Side-chain replacements in an antibody Fv against cystatin-B

The starting design is an antibody Fv modelled against a helix, a loop region and the adjoining strands of cystatin-B from percomorph fish.

Target sequence: MPNQTHRCCGGTSEVKPADQKIQDIADSVKSQVEEKAGKKYCKFLVKSYKSQVVAGTNFFMKVSVSLKEDHIHVRVFQGLPHTGGALEVHGLQESKSHHDPIEYF

Starting design: VH: EVQLQQSGAELVKPGASVKLSCTASGFSIRVHQIHWVKQRPEQGLEWIGRIYLSEDYLKYDPKFQGKATITADTSSNAAYLQLSSLTSEDTAVYFCARIDTRSAYWGQGTLVTVSS VL: DIVLTQSPASLAVSLGQRATISCRASESVYYRGYNLLHWYQQKPGQPPKLLIYRASNLDSGIPTRFSGSGSRTDFTLTINPVEADDVATYYCQQLKSALFAFGGGTKLEIK

Modelled complex:
Amino acid sequence: MPNQTHRCCGGTSEVKPADQKIQDIADSVKSQVEEKAGKKYCKFLVKSYKSQVVAGTNFFMKVSVSLKEDHIHVRVFQGLPHTGGALEVHGLQESKSHHDPIEYF
Amino acid sequence: EVQLQQSGAELVKPGASVKLSCTASGFSIRVHQIHWVKQRPEQGLEWIGRIYLSEDYLKYDPKFQGKATITADTSSNAAYLQLSSLTSEDTAVYFCARIDTRSAYWGQGTLVTVSS
Amino acid sequence: DIVLTQSPASLAVSLGQRATISCRASESVYYRGYNLLHWYQQKPGQPPKLLIYRASNLDSGIPTRFSGSGSRTDFTLTINPVEADDVATYYCQQLKSALFAFGGGTKLEIK
Repeated sequence: MPNQTHRCCGGTSEVKPADQKIQDIADSVKSQVEEKAGKKYCKFLVKSYKSQVVAGTNFFMKVSVSLKEDHIHVRVFQGLPHTGGALEVHGLQESKSHHDPIEYF
Repeated sequence: EVQLQQSGAELVKPGASVKLSCTASGFSIRVHQIHWVKQRPEQGLEWIGRIYLSEDYLKYDPKFQGKATITADTSSNAAYLQLSSLTSEDTAVYFCARIDTRSAYWGQGTLVTVSS
Repeated sequence: DIVLTQSPASLAVSLGQRATISCRASESVYYRGYNLLHWYQQKPGQPPKLLIYRASNLDSGIPTRFSGSGSRTDFTLTINPVEADDVATYYCQQLKSALFAFGGGTKLEIK
């Protein structure tokens, strides 16, 4: 099975609409995001995401975080099942709008 | 406020089976690993196995193969441990836990007493 | 699978003194920049309580008199100063292997 080091520069998926699995992931890392951002969010709704296969999976999520539709982009790493890894926030881009495309970061 | 609420104590006869429940609140069991751990009276912690639904991943310590069966149900947000062919060696407290590399949350434990 | 050996099995420490508990792994628990080892405290009748995650990170709400150190195969939990509330059994746990494992435990008493 190829390792992420030889495939880590592969493309992300097409943009996908949020589903319950991705929202469950977002909810479980909300506090990590808030800690990194230095603020609390009253809304934390995933609008869309891309995924990328690495030794695990990176999720690049567009998250609506206010009633005024302020957005952030969050990268969450999910490790391979047998490693015992956590869902970890690996990147955060603040001050986004609903029309900002999800990019690598 | 992650919580794991376990079912009540069980008093069972040798040779029977028992099914213990672990209901999660504050998170979805779909995207987290739920572990089961055994602790005999006055003894240490023994890892039984884990279930990870979103990845169709289920793993047991070889010592518990054939003894323990771990299942889960997203509609009830609960995980289960079934113990079969009970003997006095199965008398213990059984914990469920959400454990990952950054955190661990434990249920209160369920005492199973196997009396002859 | 990875076997964890804790020492000592029990120790008695005077209030206000330093307690040191060792955990040795049969192979490295280092993975992708982190030592995948947790420390727990367990009091009778209670579930284990996480103290230290990934060898050296203090869990939220845990007093700073608890600290963890070590790398790869050799790890130490330090309690300084020891207080009466610290009477408990302490366990290490590795999360590197597909088969998780706990150390045998170390019982701390006040002498």

All structures and effects on binding here are computational judgments, not measurements. Binder residues carry H: or L: for the heavy or light chain, target residues have no prefix, and numbering is sequential along each chain.

CDR-H1 lies along the target helix bearing Lys21, Asp24, Ile25 and Ser28. CDR-H2 reaches from Lys21 to Gln78, Pro81 and His82, while CDR-H3 meets Ala86 and Glu88. The light chain touches Thr83 and Glu88. Each variant is made from, and compared with, the best design so far, called the incumbent.

L:F100W replaces a CDR-L3 phenylalanine that only grazes Gly84. Think of it as a predicted upgrade to binding, and the new incumbent. The tryptophan rests against Thr83 and Gly84 and hydrogen-bonds to the His82 backbone, while H:Thr101 gains contact with Thr83 and L:Tyr31 with Leu80. The larger ring probably helps by adding both reach and an NH donor.

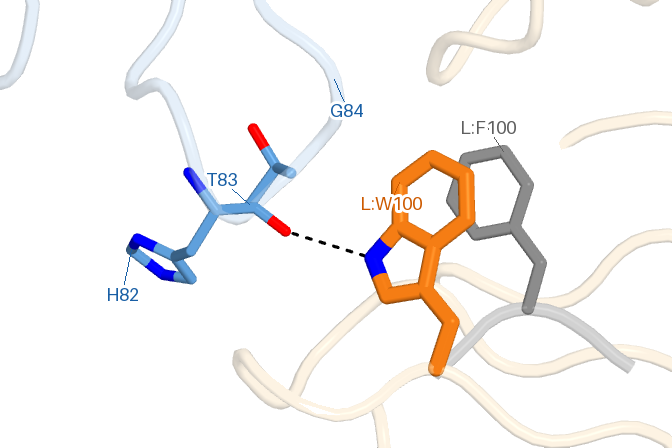
L:F100W beside His82, Thr83 and Gly84, with the old side chain gray, the new one orange and target residues blue. Throughout, dashed lines are the polar contacts of just the one model drawn; the text follows the consensus of the predictions, so the two can differ.

H:R50P replaces a CDR-H2 arginine that hydrogen-bonds to the backbone of Pro81 and His82 and leans on His82. For this variant, predicted binding is steady, and the incumbent stays. Proline makes no lasting target contact, so the contacts do not explain why the loss is tolerated.

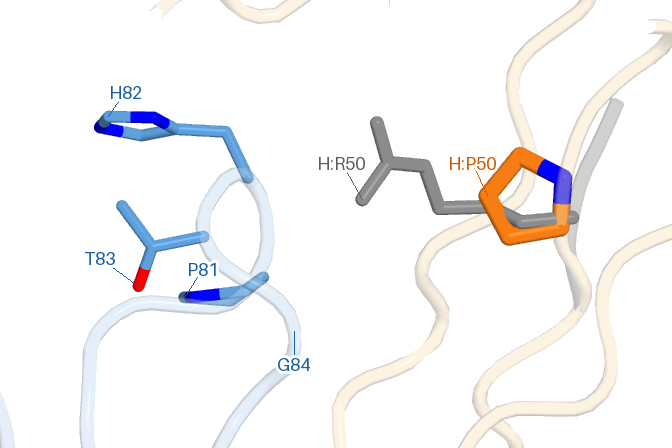
H:R50P beside target residues Pro81 through Gly84.

H:R50I exchanges the same backbone-binding arginine for isoleucine. Computationally, this variant binds far less favorably than the incumbent and is dropped. It cannot be placed reliably on the target. Since proline is tolerated, the lost hydrogen bonds alone are an unlikely cause; the branched side chain may fit poorly.

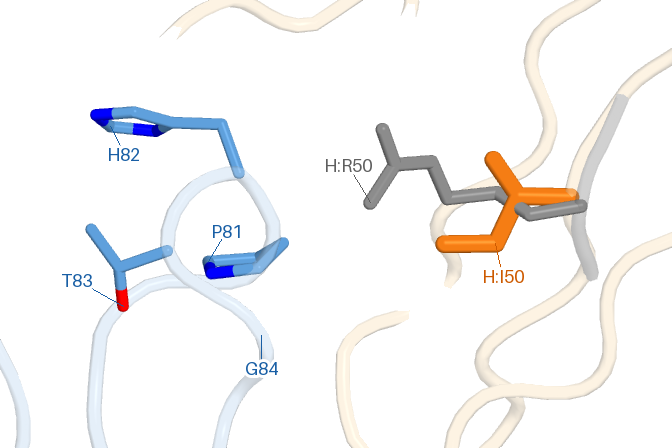
H:R50I beside target residues Pro81 through Gly84.

H:Y52W replaces a CDR-H2 tyrosine that hydrogen-bonds to Gln78 and lies against Pro81 and Gly85. Think of it as an expected upgrade to binding, which is carried forward. Tryptophan gives up that bond but covers all three residues, suggesting that broad ring contact matters more here. Elsewhere, L:Arg32 gains a hydrogen bond to the Ala55 backbone, while H:Tyr57 leaves His82 and L:Tyr31 leaves Leu80.

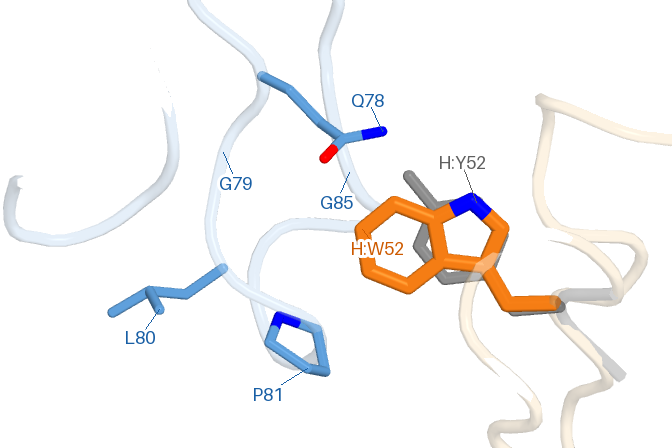
H:Y52W beside Gln78, Pro81 and Gly85.

H:E55W changes the CDR-H2 glutamate that forms a salt bridge with Lys21. For this replacement, modelled binding is much lower, so the glutamate stays. Tryptophan settles against Gln78, and L:Arg32 loses its bond to Ala55. The new contact apparently cannot make up for the charge pair.

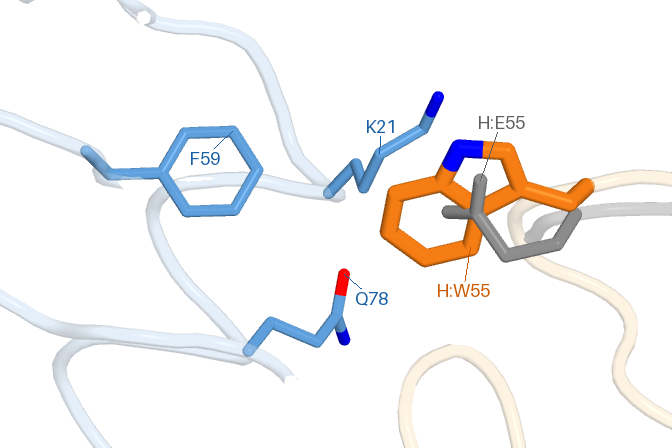
H:E55W beside Lys21, Phe59 and Gln78.

L:W100G replaces the tryptophan that now touches His82 and Gly84 and bonds to the His82 backbone. Computationally, the variant binds less favorably than the incumbent and is set aside. Glycine holds no consistent contact. L:Tyr31 picks up Leu80 and the Ala55 backbone, while L:Arg32 stops resting on Ala55. With both phenylalanine and glycine faring worse, the indole ring itself seems useful.

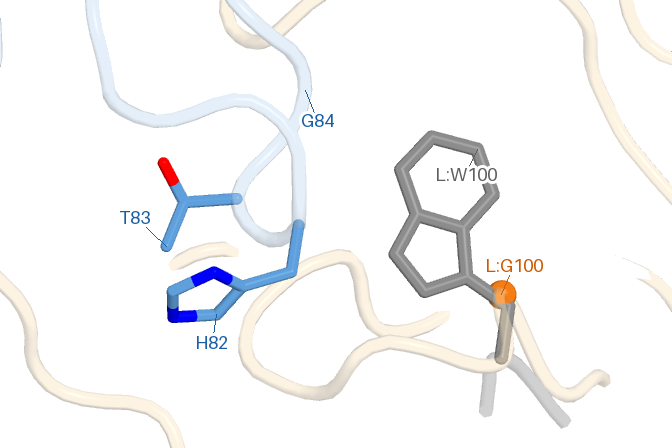
L:W100G beside His82, Thr83 and Gly84.

H:R50E reverses the charge of an arginine that, in this incumbent, bonds to the Pro81 backbone. Think of it as a large predicted downgrade to binding; arginine is retained. Glutamate only brushes Pro81, and L:Arg32 loses Ala55. A carboxylate cannot donate a hydrogen bond to backbone carbonyls and may repel them, a penalty that neutral proline would escape.

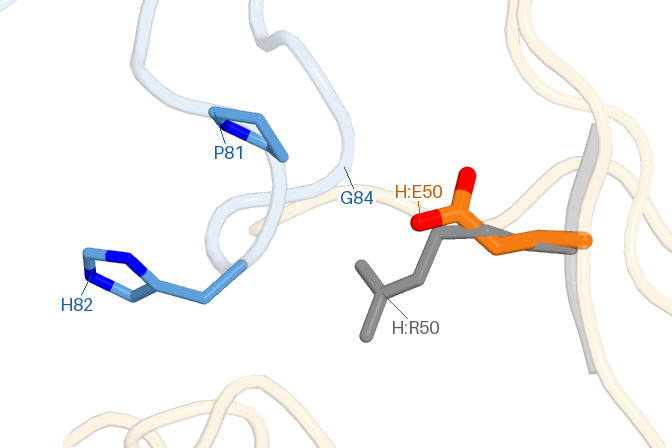
H:R50E beside Pro81, His82 and Gly84.

H:R102W replaces a CDR-H3 arginine lying against Glu88, on a target strand. For this variant, predicted binding is higher, and it becomes the incumbent. Tryptophan keeps the contact and adds a hydrogen bond to Glu88. Arginine looks like the natural partner for glutamate but forms no salt bridge here, and the rigid indole may present its donor better.

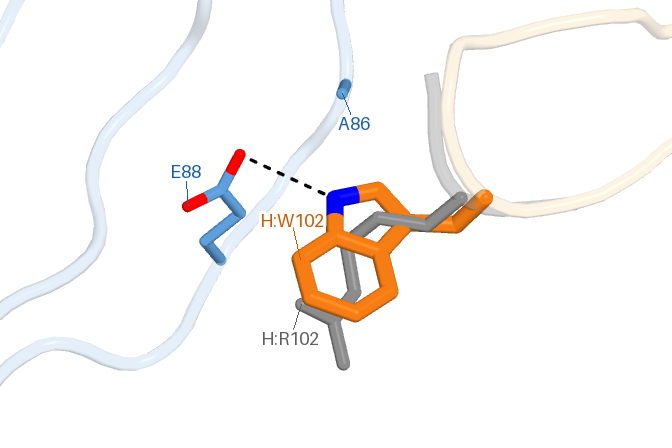
H:R102W beside Ala86 and Glu88.

L:Y31F removes the hydroxyl from a CDR-L1 tyrosine touching His82 and Thr83. Computationally, the variant binds comparably to the incumbent, which remains in place. Phenylalanine keeps both contacts and also reaches Leu80, so the hydroxyl appears dispensable.

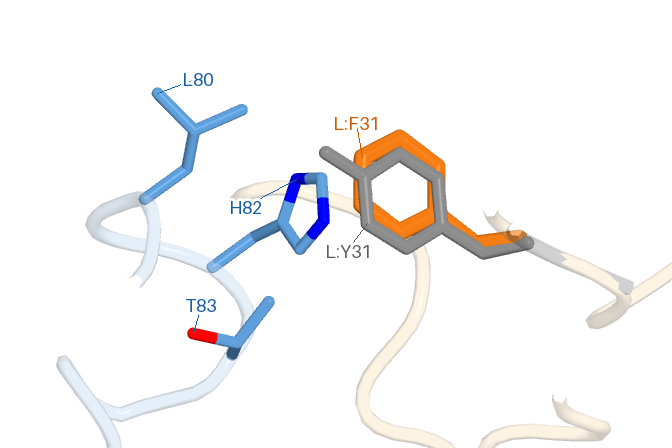
L:Y31F beside Leu80, His82 and Thr83.

L:L95I alters a CDR-L3 leucine whose backbone hydrogen-bonds to His82. Think of it as a modelled downgrade to binding, which is not kept. Isoleucine only skims His82 and Thr83, and the bond between the H:Thr101 and Thr83 backbones disappears, although L:Leu36 and L:Trp100 gain contact with Thr83. Branching closer to the main chain may disturb the geometry these bonds need.

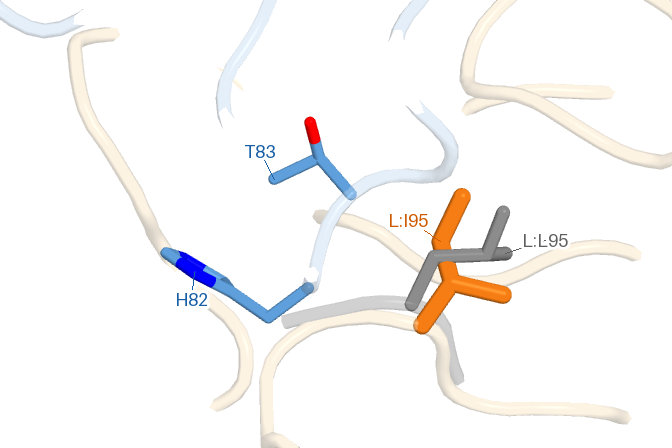
L:L95I beside His82 and Thr83.

H:Q33L replaces a CDR-H1 glutamine that bonds to the Pro81 backbone and touches Gly84. For this variant, expected binding is much lower, and the incumbent stands. Leucine still meets Gly84, but its side chain cannot hydrogen-bond, and H:Arg50 also loses its bond to Pro81. This probably leaves a backbone carbonyl covered without a partner.

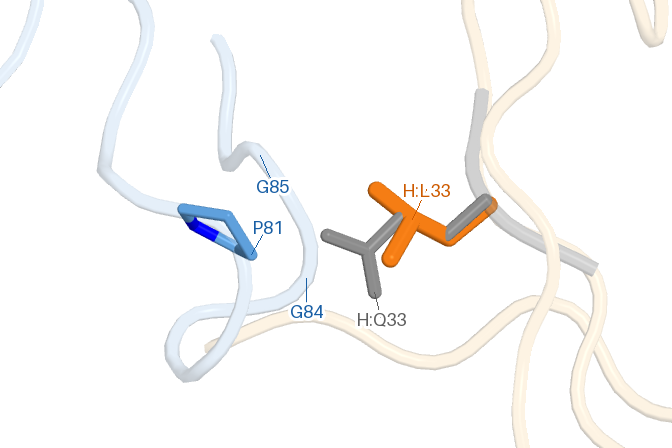
H:Q33L beside Pro81, Gly84 and Gly85.

H:E55W, now in a design containing H:Trp102, replaces the glutamate paired with Lys21. Computationally, it binds far less favorably than the incumbent and is discarded. This time tryptophan hydrogen-bonds to Gln78, while H:Val31 and H:Ser54 lose contact with Lys21. The same outcome in two backgrounds supports the importance of the salt bridge.

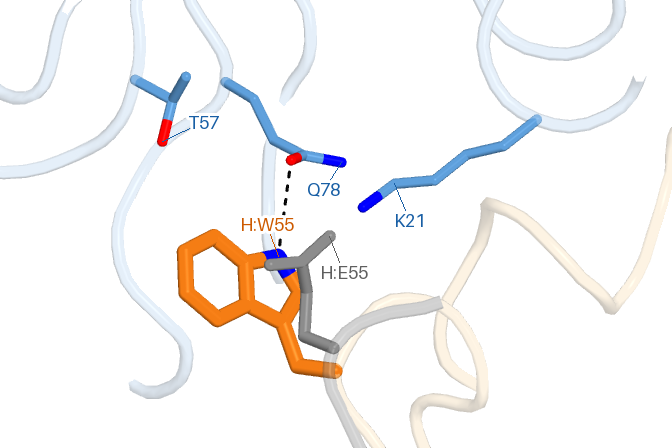
H:E55W beside Lys21, Thr57 and Gln78.

H:W52L puts leucine in place of the ring covering Gln78, Pro81 and Gly85. Think of it as a steep downgrade in predicted binding; tryptophan stays. Leucine finds no stable contact. H:Arg50 gains a hold on His82, but L:Tyr31 and L:Trp100 no longer press against it, and the H:Thr101 bond to Thr83 is lost. Hydrophobicity without a broad ring seems insufficient.

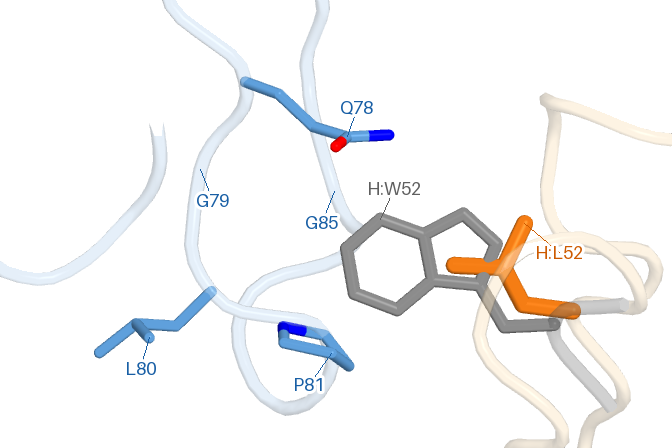
H:W52L beside Gln78, Pro81 and Gly85.

H:W52D offers that same patch an aspartate instead of tryptophan. For this replacement, computed binding is much lower, leaving the incumbent unchanged. Aspartate scarcely reaches Pro81, and the H:Thr101 backbone bond again disappears. New hydrogen bonds from H:Arg50 to His82 and H:Ser54 to Lys21 apparently do not compensate. The results at this position all fit a preference for a large aromatic surface.

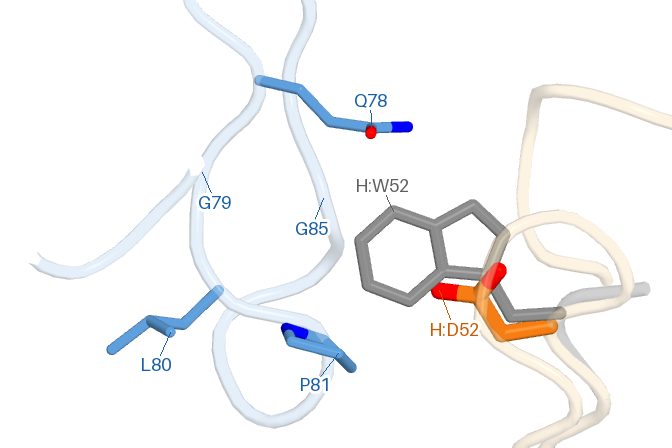
H:W52D beside Gln78, Pro81 and Gly85.

H:R30K replaces a CDR-H1 arginine that lies across Gln20, Lys21 and Asp24 and forms a salt bridge with Asp24. Computationally, the variant binds far less favorably than the incumbent and is dropped. Lysine makes only glancing contact with Lys21 and Asp24. H:Val31 also leaves Lys21, and H:Thr101 loses its bond to Thr83. The helix probably needs arginine's flat, multi-donor guanidinium group as well as its charge.

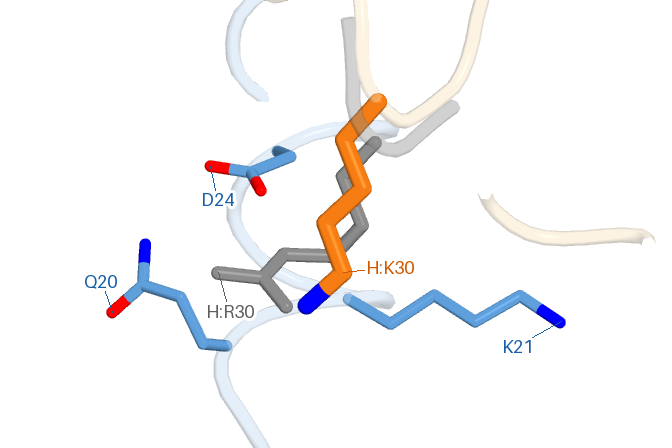
H:R30K beside Gln20, Lys21 and Asp24.

L:S97V changes a CDR-L3 serine in faint contact with His82. Think of it as a large expected downgrade to binding, so serine remains. Valine touches His82 just as faintly, so direct contact does not explain the result. The effect may be indirect: L:Leu36 and L:Trp100 gain Thr83, while H:Thr101 loses its backbone bond there and L:Tyr31 leaves His82.

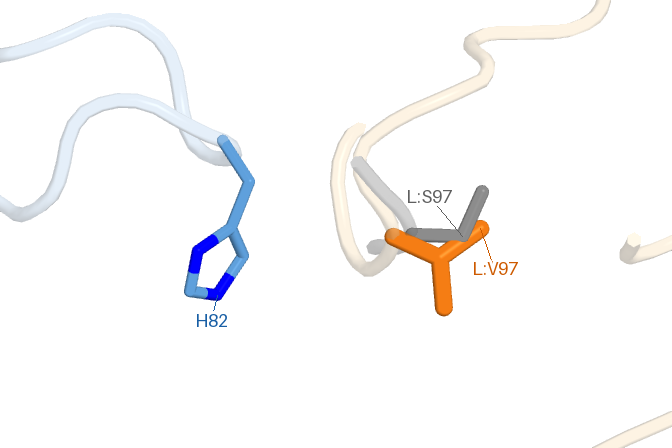
L:S97V beside His82.

The best design overall carries L:F100W, H:Y52W and H:R102W. It is predicted to bind far better than the starting design, with moderate confidence in the modelled interface.

Final design: VH: EVQLQQSGAELVKPGASVKLSCTASGFSIRVHQIHWVKQRPEQGLEWIGRIWLSEDYLKYDPKFQGKATITADTSSNAAYLQLSSLTSEDTAVYFCARIDTWSAYWGQGTLVTVSS VL: DIVLTQSPASLAVSLGQRATISCRASESVYYRGYNLLHWYQQKPGQPPKLLIYRASNLDSGIPTRFSGSGSRTDFTLTINPVEADDVATYYCQQLKSALWAFGGGTKLEIK

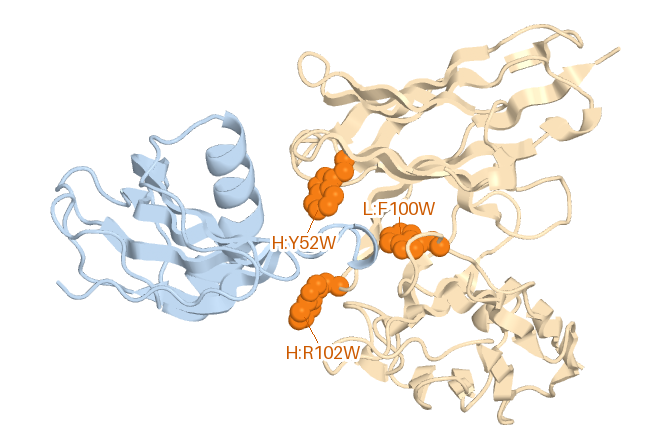
The final complex, with the target pale blue, the binder pale orange and the side chains that differ from the start as orange spheres.

The predictions favor a binder that holds both the target helix and the stretch from Gln78 to Glu88. On the helix, they favor specific charge pairs: H:Arg30 with Asp24 and H:Glu55 with Lys21. Along the other stretch they favor broad rings, with H:Trp52 over Gln78, Pro81 and Gly85, L:Trp100 bonding to the His82 backbone, and H:Trp102 bonding to Glu88. They also favor a polar donor, H:Gln33, at the Pro81 backbone, and keeping L:Leu95 and L:Ser97, whose replacement coincides with losing the H:Thr101 backbone bond to Thr83. Either tyrosine or phenylalanine serves at L:31.

The predictions argue against small side chains at H:52 or L:100, isoleucine or glutamate at H:50, and beta-branched residues at L:95 or L:97. They also discourage trading the polar contacts of H:Gln33 or H:Glu55 for hydrophobic bulk, or treating lysine as a stand-in for H:Arg30.